The target is a nuclear transport factor 2 family protein from Alphaproteobacteria.

Target sequence: MSDNLKLVQYFFNEIFKNKIDNPERLSNLVTTQFSYYLNLGERKNFQQFAARARFMNTVSNILYDKVTTEDDVFFITEFEVKLPKPNQHIKSVGFSQIEVSNGLIHQINIHYSKSDEELEEFQTFLGGGATVFL

Starting minibinder: DEDRPPTDEERVEFMRRAVRAYNRALRKHRNSSAEKRERAQEVFQEVFAAIRKGISVSEFRRQLSAARRLFR

A model of the two together, with the target as the first chain:
Amino acid sequence: MSDNLKLVQYFFNEIFKNKIDNPERLSNLVTTQFSYYLNLGERKNFQQFAARARFMNTVSNILYDKVTTEDDVFFITEFEVKLPKPNQHIKSVGFSQIEVSNGLIHQINIHYSKSDEELEEFQTFLGGGATVFL
Amino acid sequence: DEDRPPTDEERVEFMRRAVRAYNRALRKHRNSSAEKRERAQEVFQEVFAAIRKGISVSEFRRQLSAARRLFR
């Protein structure tokens, strides 16, 4: 297993499997120009990514699949977001696309298969409709 | 190959294929100009948006093939 693959797996495991209390502490693992995109929307920084990950961990269960790469620079993992009981039948499938630069995570692009309307509905279940933080 | 709306499983598969194609375009053009990389993002964004809206199998194949040709 390459060092870059170990980095990507460690990063995702710590945040989504082990659910560390403060994902911002992993800032050493990303570049200073790190960018995060959801459905290729607005560019966001690492602090915004970490805050979103922490929120998602409190309202859902995220299971990612094996991380794959063809070039040790660009990585892909499929993931599933499931709501907790009693709504565990409600789920969404997404893809995380990761770029590594100089041994650090440089960009994460997240793509969901659901439409914007379906994602808004899903987010309502996640946040309960109040100021859902972003 | 049908004109019907895709199933949820088909939309996931379409997105999987489109993300892989975009990843390969990024790899092939990682040393290209910022304008070319941004153009690739714009073209693939249209493919991703169409998949999320529920395009048919035949339309998905046409759109993905066109995007692949532009950045091959």

All structures and binding outcomes here are computed, and none has been checked by experiment.

## Mutant 1: L26D + Q45M

Binder Leu26, in helix 1, rests against target Phe74; Gln45, in helix 2, meets target Leu40. The modeled complex suggests that these swaps loosen binding, so the starting design remains the template, the best so far. Met45 still meets Leu40, but Asp26 only grazes Phe74. A short, charged side chain probably covers that aromatic ring poorly.

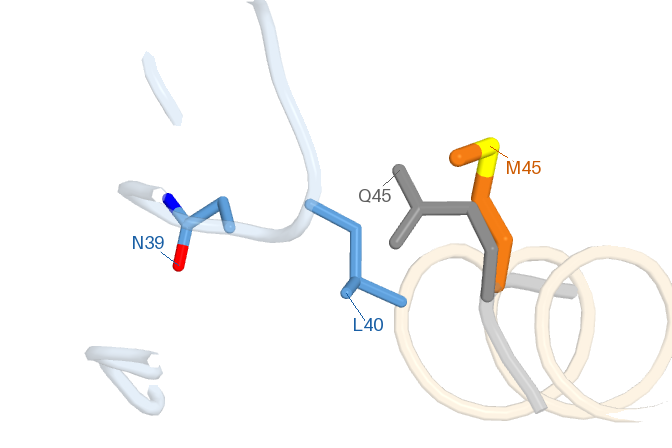
Q45M near target Asn39 and Leu40, with the old side chain gray, the new one orange and target residues blue. Each close-up shows one of several predicted models, with close polar atoms joined by dashes; a bond that most other predictions lack is treated as absent in the text.

## Mutant 2: R30M + F48H

The binder's loop residue Arg30 touches target Phe74, and Phe48, in helix 2, lies against target Leu40 and His111. With both swaps in place, predicted engagement matches the template's, and neither is kept. Met30 shifts to target Val73. His48 retains both partners, hydrogen-bonds to His111 and reaches target Asn39, so a polar ring seems acceptable here.

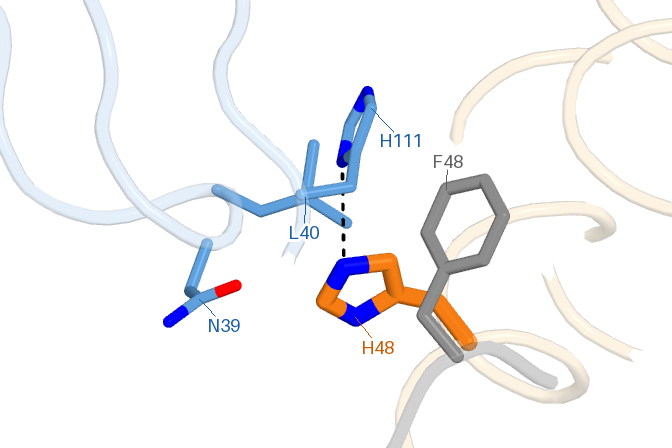
F48H with target Asn39, Leu40 and His111.

## Mutant 3: N23T + L26Q

In helix 1, Asn23 contacts target Phe74, Ile76 and Gln97, hydrogen-bonding to the last, while Leu26 touches Phe74. Predicted binding after these swaps improves, and this mutant becomes the template. Thr23 keeps the hydrogen bond and the Phe74 and Ile76 contacts. Gln26 stays on Phe74 and adds its own bond to Gln97. Both plausibly suit a patch mixing nonpolar surface with an amide, though their contributions cannot be separated.

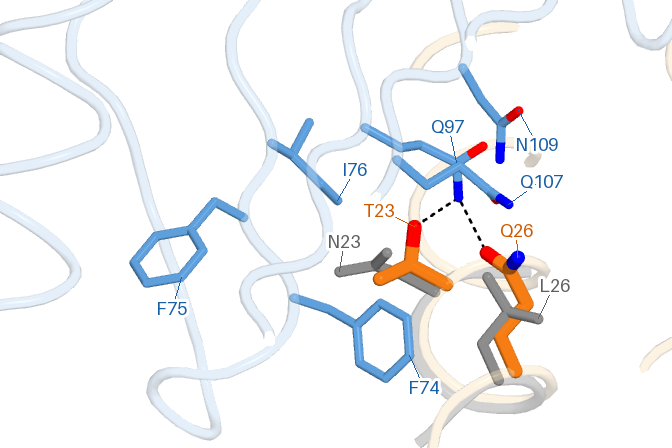
N23T + L26Q with target Phe74, Ile76 and Gln97.

## Mutant 4: R16S + Y22L

Arg16, in helix 1, forms a salt bridge with target Glu78 and leans on target Phe95. Tyr22, in the same helix, touches target Leu40 and Gln97. The model suggests looser binding, and the template stays. Ser16 keeps Phe95 without the bridge, while Leu22 only brushes target Gln97 and His111. The smaller side chains probably cover too little surface.

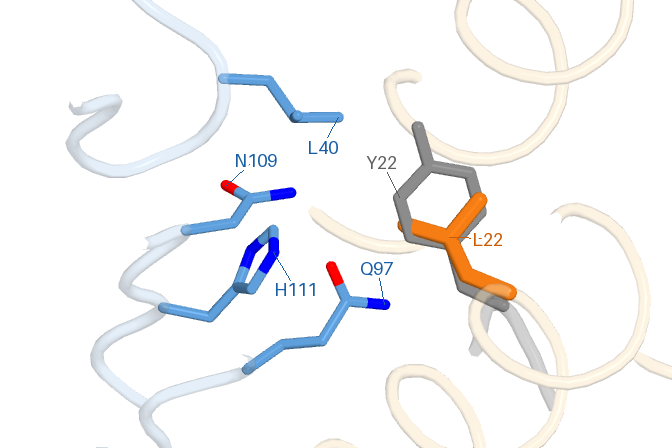
Y22L with target Leu40, Gln97 and His111.

## Mutant 5: R11W + V12A

Early in helix 1, Arg11 pairs with target Glu118, and Val12 sits against target Val93 and Phe95. With these swaps, the target is predicted to be engaged far worse, and both are dropped. Trp11 trades the salt bridge for contact with target Ser115; Ala12 loses Val93 and scarcely reaches Phe95. Lost hydrophobic packing or the bulky indole could be responsible.

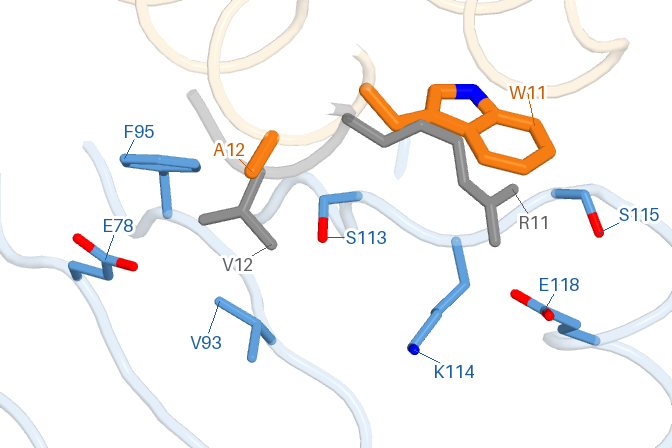
R11W + V12A with target Val93, Phe95, Ser115 and Glu118.

## Mutant 6: R11G + Q45M

Binder Arg11 bridges to target Glu118, and Gln45 touches target Leu40. Predicted binding is essentially unchanged, so the template stands. Met45 keeps Leu40, while Gly11 makes no lasting contact. The Glu118 bridge therefore looks dispensable, which points to Ala12 or tryptophan's bulk in mutant 5.

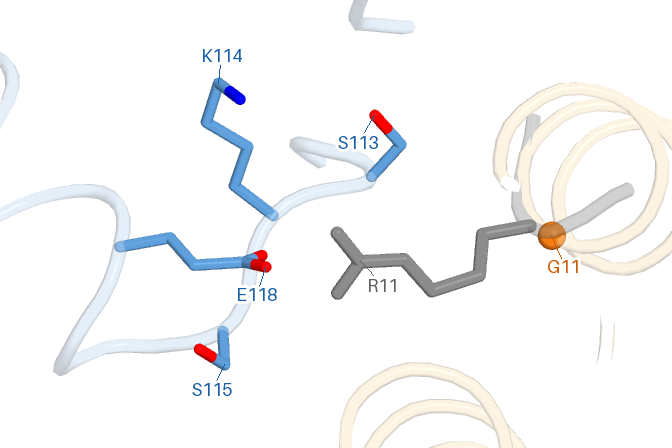
R11G with target Ser115 and Glu118.

## Mutant 7: V12I + R16Y

Binder Val12 and Arg16 share target Phe95, and also reach target Val93 and Glu78, respectively. The modeled complex suggests no real change in binding, and neither swap is adopted. Ile12 preserves valine's contacts. Tyr16 gives up the salt bridge but stays on Phe95, where contact between rings may compensate.

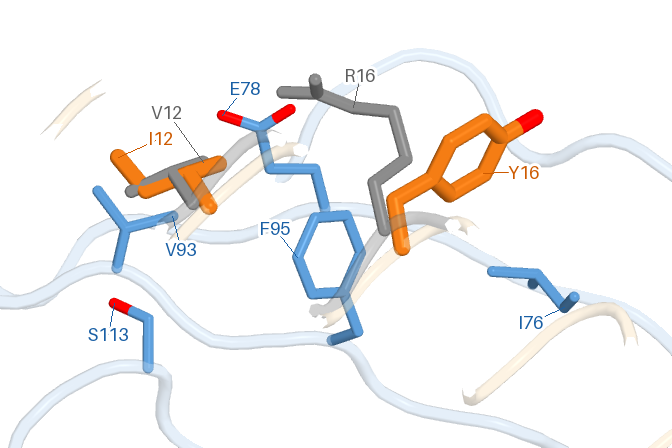
V12I + R16Y with target Glu78, Val93 and Phe95.

## Mutant 8: Q26L + Q45E

Binder Gln26 touches target Phe74 and hydrogen-bonds to target Gln97; Gln45 meets target Leu40. This mutant is predicted to engage the target about as well as the template, which stays. Glu45 retains Leu40, and Leu26 retains Phe74 without the hydrogen bond. That hints that Thr23 mattered more in mutant 3, although the swap at 45 clouds the comparison.

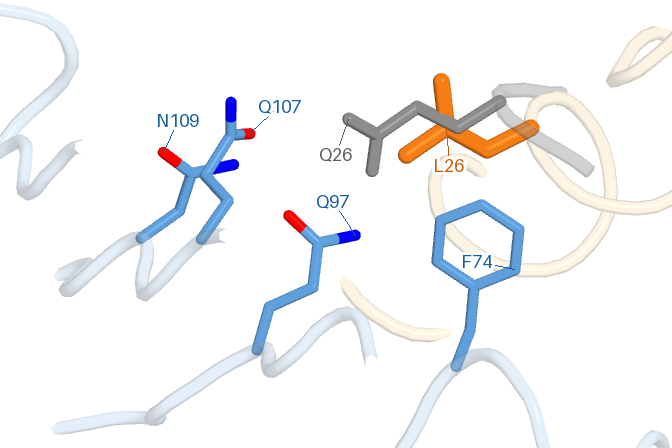
Q26L with target Phe74 and Gln97.

## Mutant 9: R16H + Q41N

Binder Arg16 contacts target Glu78 and Phe95, while Gln41, in helix 2, touches target Leu40. Predicted binding is about the same, and the template is retained. His16 holds Phe95 without the bridge, again suggesting that a ring can replace arginine. Asn41 largely withdraws from Leu40 at no apparent cost.

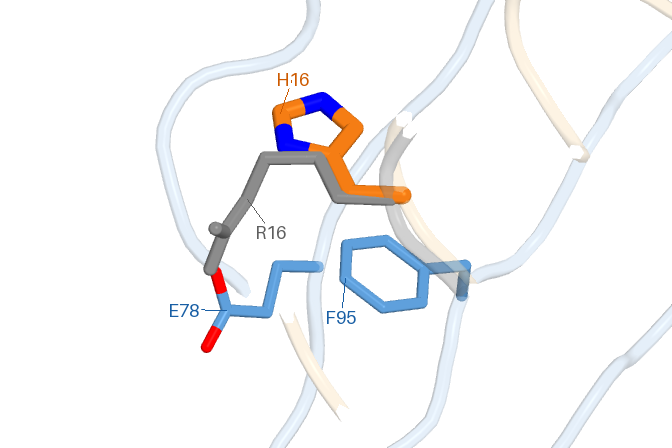
R16H with target Glu78 and Phe95.

## Mutant 10: V19L + T23L

Val19, midway along helix 1, nestles among target Ile76, Phe95, Gln97 and His111. Thr23 touches target Phe74 and Ile76 and hydrogen-bonds to Gln97. The model suggests that these swaps loosen binding, so they are discarded. Leu19 loses Gln97, Leu23 keeps only Phe74, and binder Arg27 and Arg30 leave that ring. The longer leucines may keep the helix from seating closely, and neither can hydrogen-bond through its side chain.

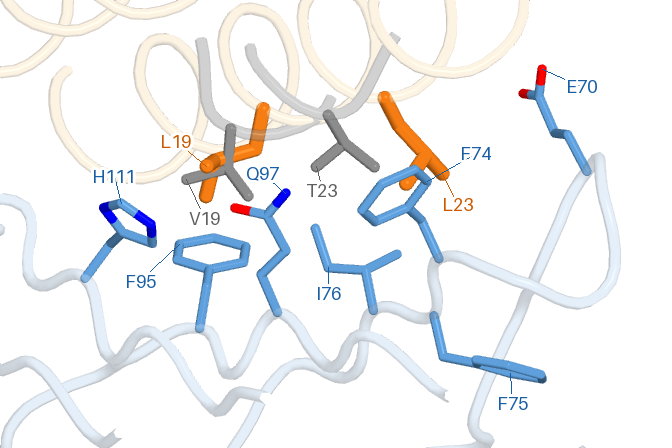
V19L + T23L with target Phe74, Ile76, Phe95, Gln97 and His111.

## Mutant 11: V19E + R20L

Binder Val19 occupies the site around target Ile76, Phe95, Gln97 and His111; its neighbor Arg20 only skims target Glu70 and Ile76. With these swaps, predicted engagement is worse, and the template holds. Leu20 remains peripheral. Glu19 keeps Ile76 and Phe95 and hydrogen-bonds to His111, but that probably cannot repay the cost of placing a charge against nonpolar residues.

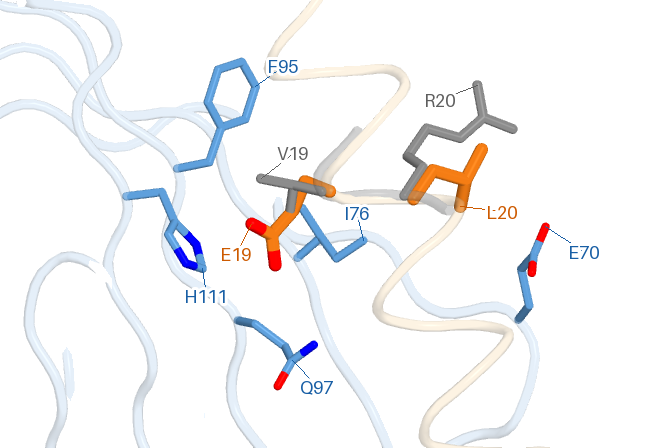
V19E + R20L with target Glu70, Ile76, Phe95 and His111.

## Mutant 12: M15F + R24K

In helix 1, Met15 lies against target Phe95, His111 and Ser113, and Arg24 forms a salt bridge with target Glu70. Predicted binding is little changed, so neither swap carries forward. Phe15 keeps methionine's partners and adds target Tyr112, while Lys24 hardly reaches Glu70. Either both swaps are tolerated, or better packing offsets the lost bridge.

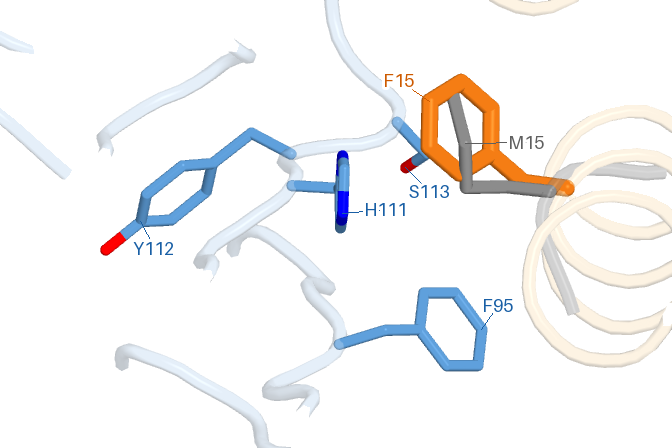
M15F with target Phe95, His111, Tyr112 and Ser113.

## Mutant 13: R16K + Q26N

Binder Arg16 contacts target Glu78 and Phe95; Gln26 contacts target Phe74 and Gln97. The modeled complex suggests looser binding, leaving the template in place. Lys16 and Asn26 stay on their aromatic partners but lose the salt bridge and hydrogen bond. Each loss was tolerated earlier, so poorer coverage of the rings may matter more: lysine lacks a flat face, and asparagine is short.

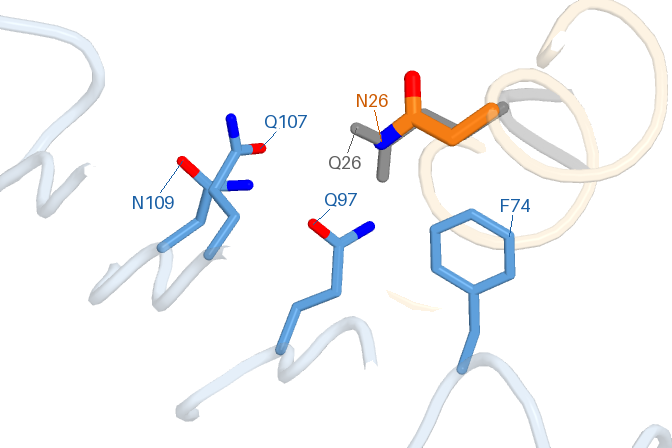
Q26N with target Phe74 and Gln97.

## Mutant 14: Y22F + I51V

Binder Tyr22 touches target Leu40 and Gln97, whereas Ile51, in helix 2, has no persistent target contact. Predicted engagement is on a par with the template, which is kept. Phe22 makes only light contact with tyrosine's partners, and Val51 grazes target Ser113. The hydroxyl at 22 appears optional.

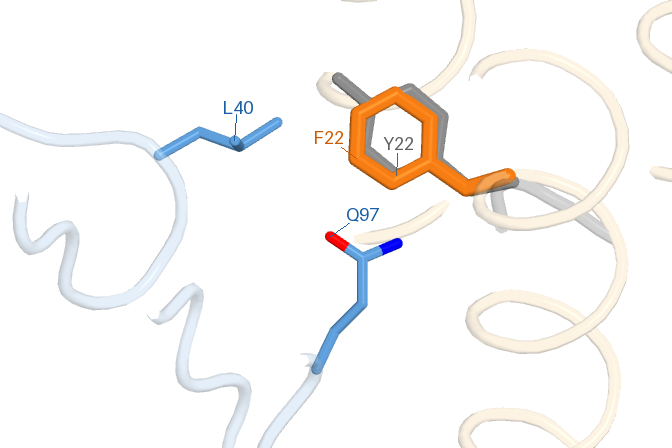
Y22F with target Leu40 and Gln97.

## Mutant 15: V12I + R16V

Binder Val12 meets target Val93 and Phe95, and Arg16 spans target Phe95 and Glu78. Predicted binding is reduced, and the swaps are set aside. Ile12 keeps its position's contacts; Val16 touches Phe95 alone. Only position 16 differs from mutant 7, so tyrosine is favored over valine there, probably for its broader surface.

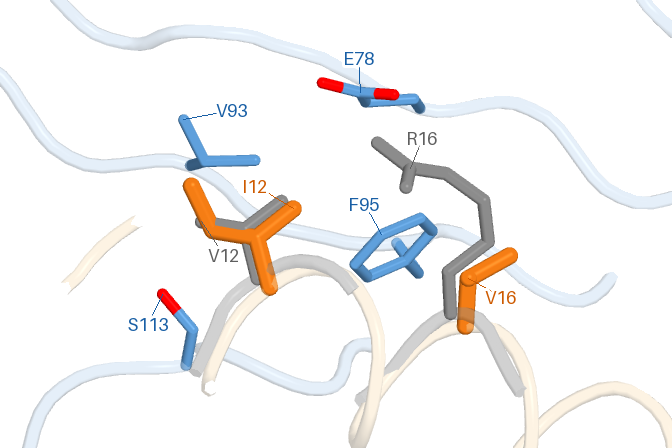
V12I + R16V with target Glu78, Val93 and Phe95.

## Mutant 16: V12L + R16Y

The template again offers Val12 to target Val93 and Phe95, and Arg16 to target Phe95 and Glu78. The model suggests about equal binding, so nothing is carried forward. Leu12 reaches both of valine's partners, and Tyr16 contacts Phe95. Position 12 seems indifferent to branching among these aliphatic side chains.

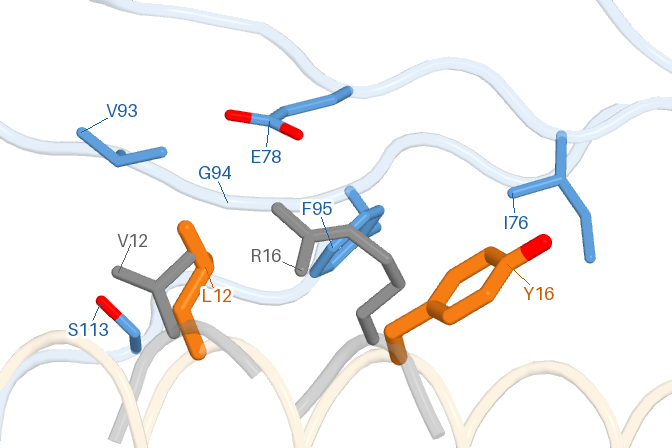
V12L + R16Y with target Glu78, Val93 and Phe95.

## Mutant 17: R4G + Q41A

Arg4, in the binder's N-terminal loop, has no lasting target contact, and Gln41 touches target Leu40. With these swaps, the target is predicted to be engaged better, making this the new template. Gly4 remains out of contact, and Ala41 only brushes Leu40. Binder Arg52 gains a hydrogen bond to the backbone of target Tyr112 and contact with target Ser115. Both also appeared in mutants 6 and 12 without benefit, so the contacts do not explain the gain.

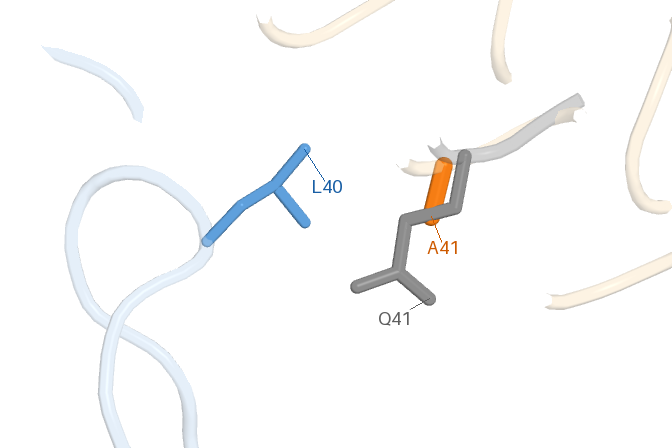
Q41A with target Leu40.

## The final design

Mutant 17 is the best overall, carrying R4G + N23T + L26Q + Q41A. Its interface is confidently modeled, and its predicted binding is better than the starting design's.

Final sequence: DEDGPPTDEERVEFMRRAVRAYTRAQRKHRNSSAEKRERAAEVFQEVFAAIRKGISVSEFRRQLSAARRLFR

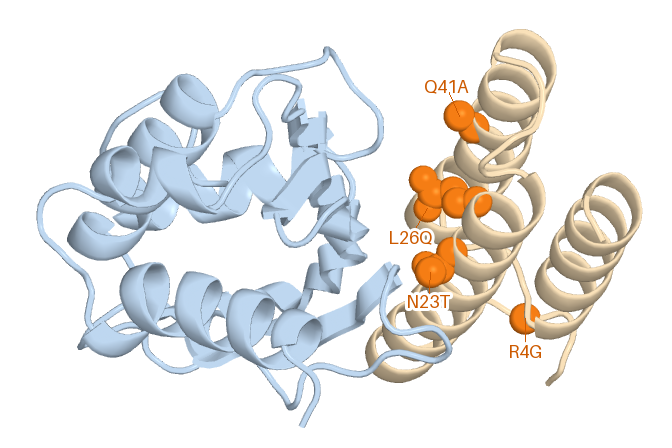
The final complex, with the target pale blue, the binder pale orange and side chains that differ from the start as orange spheres.

## What the target wants

The predictions favor helix 1 lying across the target's strands, over Phe74, Ile76, Val93, Phe95, Gln97 and His111. Binder position 12 suits valine, isoleucine or leucine, 15 methionine or phenylalanine, and 16 arginine or a ring such as tyrosine or histidine. Around target Gln97, they favor compact Val19, an aromatic at 22, hydrogen-bonding Thr23, and glutamine or leucine at 26. From helix 2, a ring at 48 covers target Leu40 and His111, and Arg52 reaches target Asn39 and the Tyr112 backbone, though that arginine was never varied. Positions 41 and 45 look permissive, and the bridge to target Glu118 expendable.

The predictions disfavor valine at binder position 16 and, most strongly, Trp11 combined with Ala12. Also best avoided are leucine or glutamate at 19, leucine at 22 or 23, serine or lysine at 16, and aspartate or asparagine at 26, although each was tested only alongside another swap.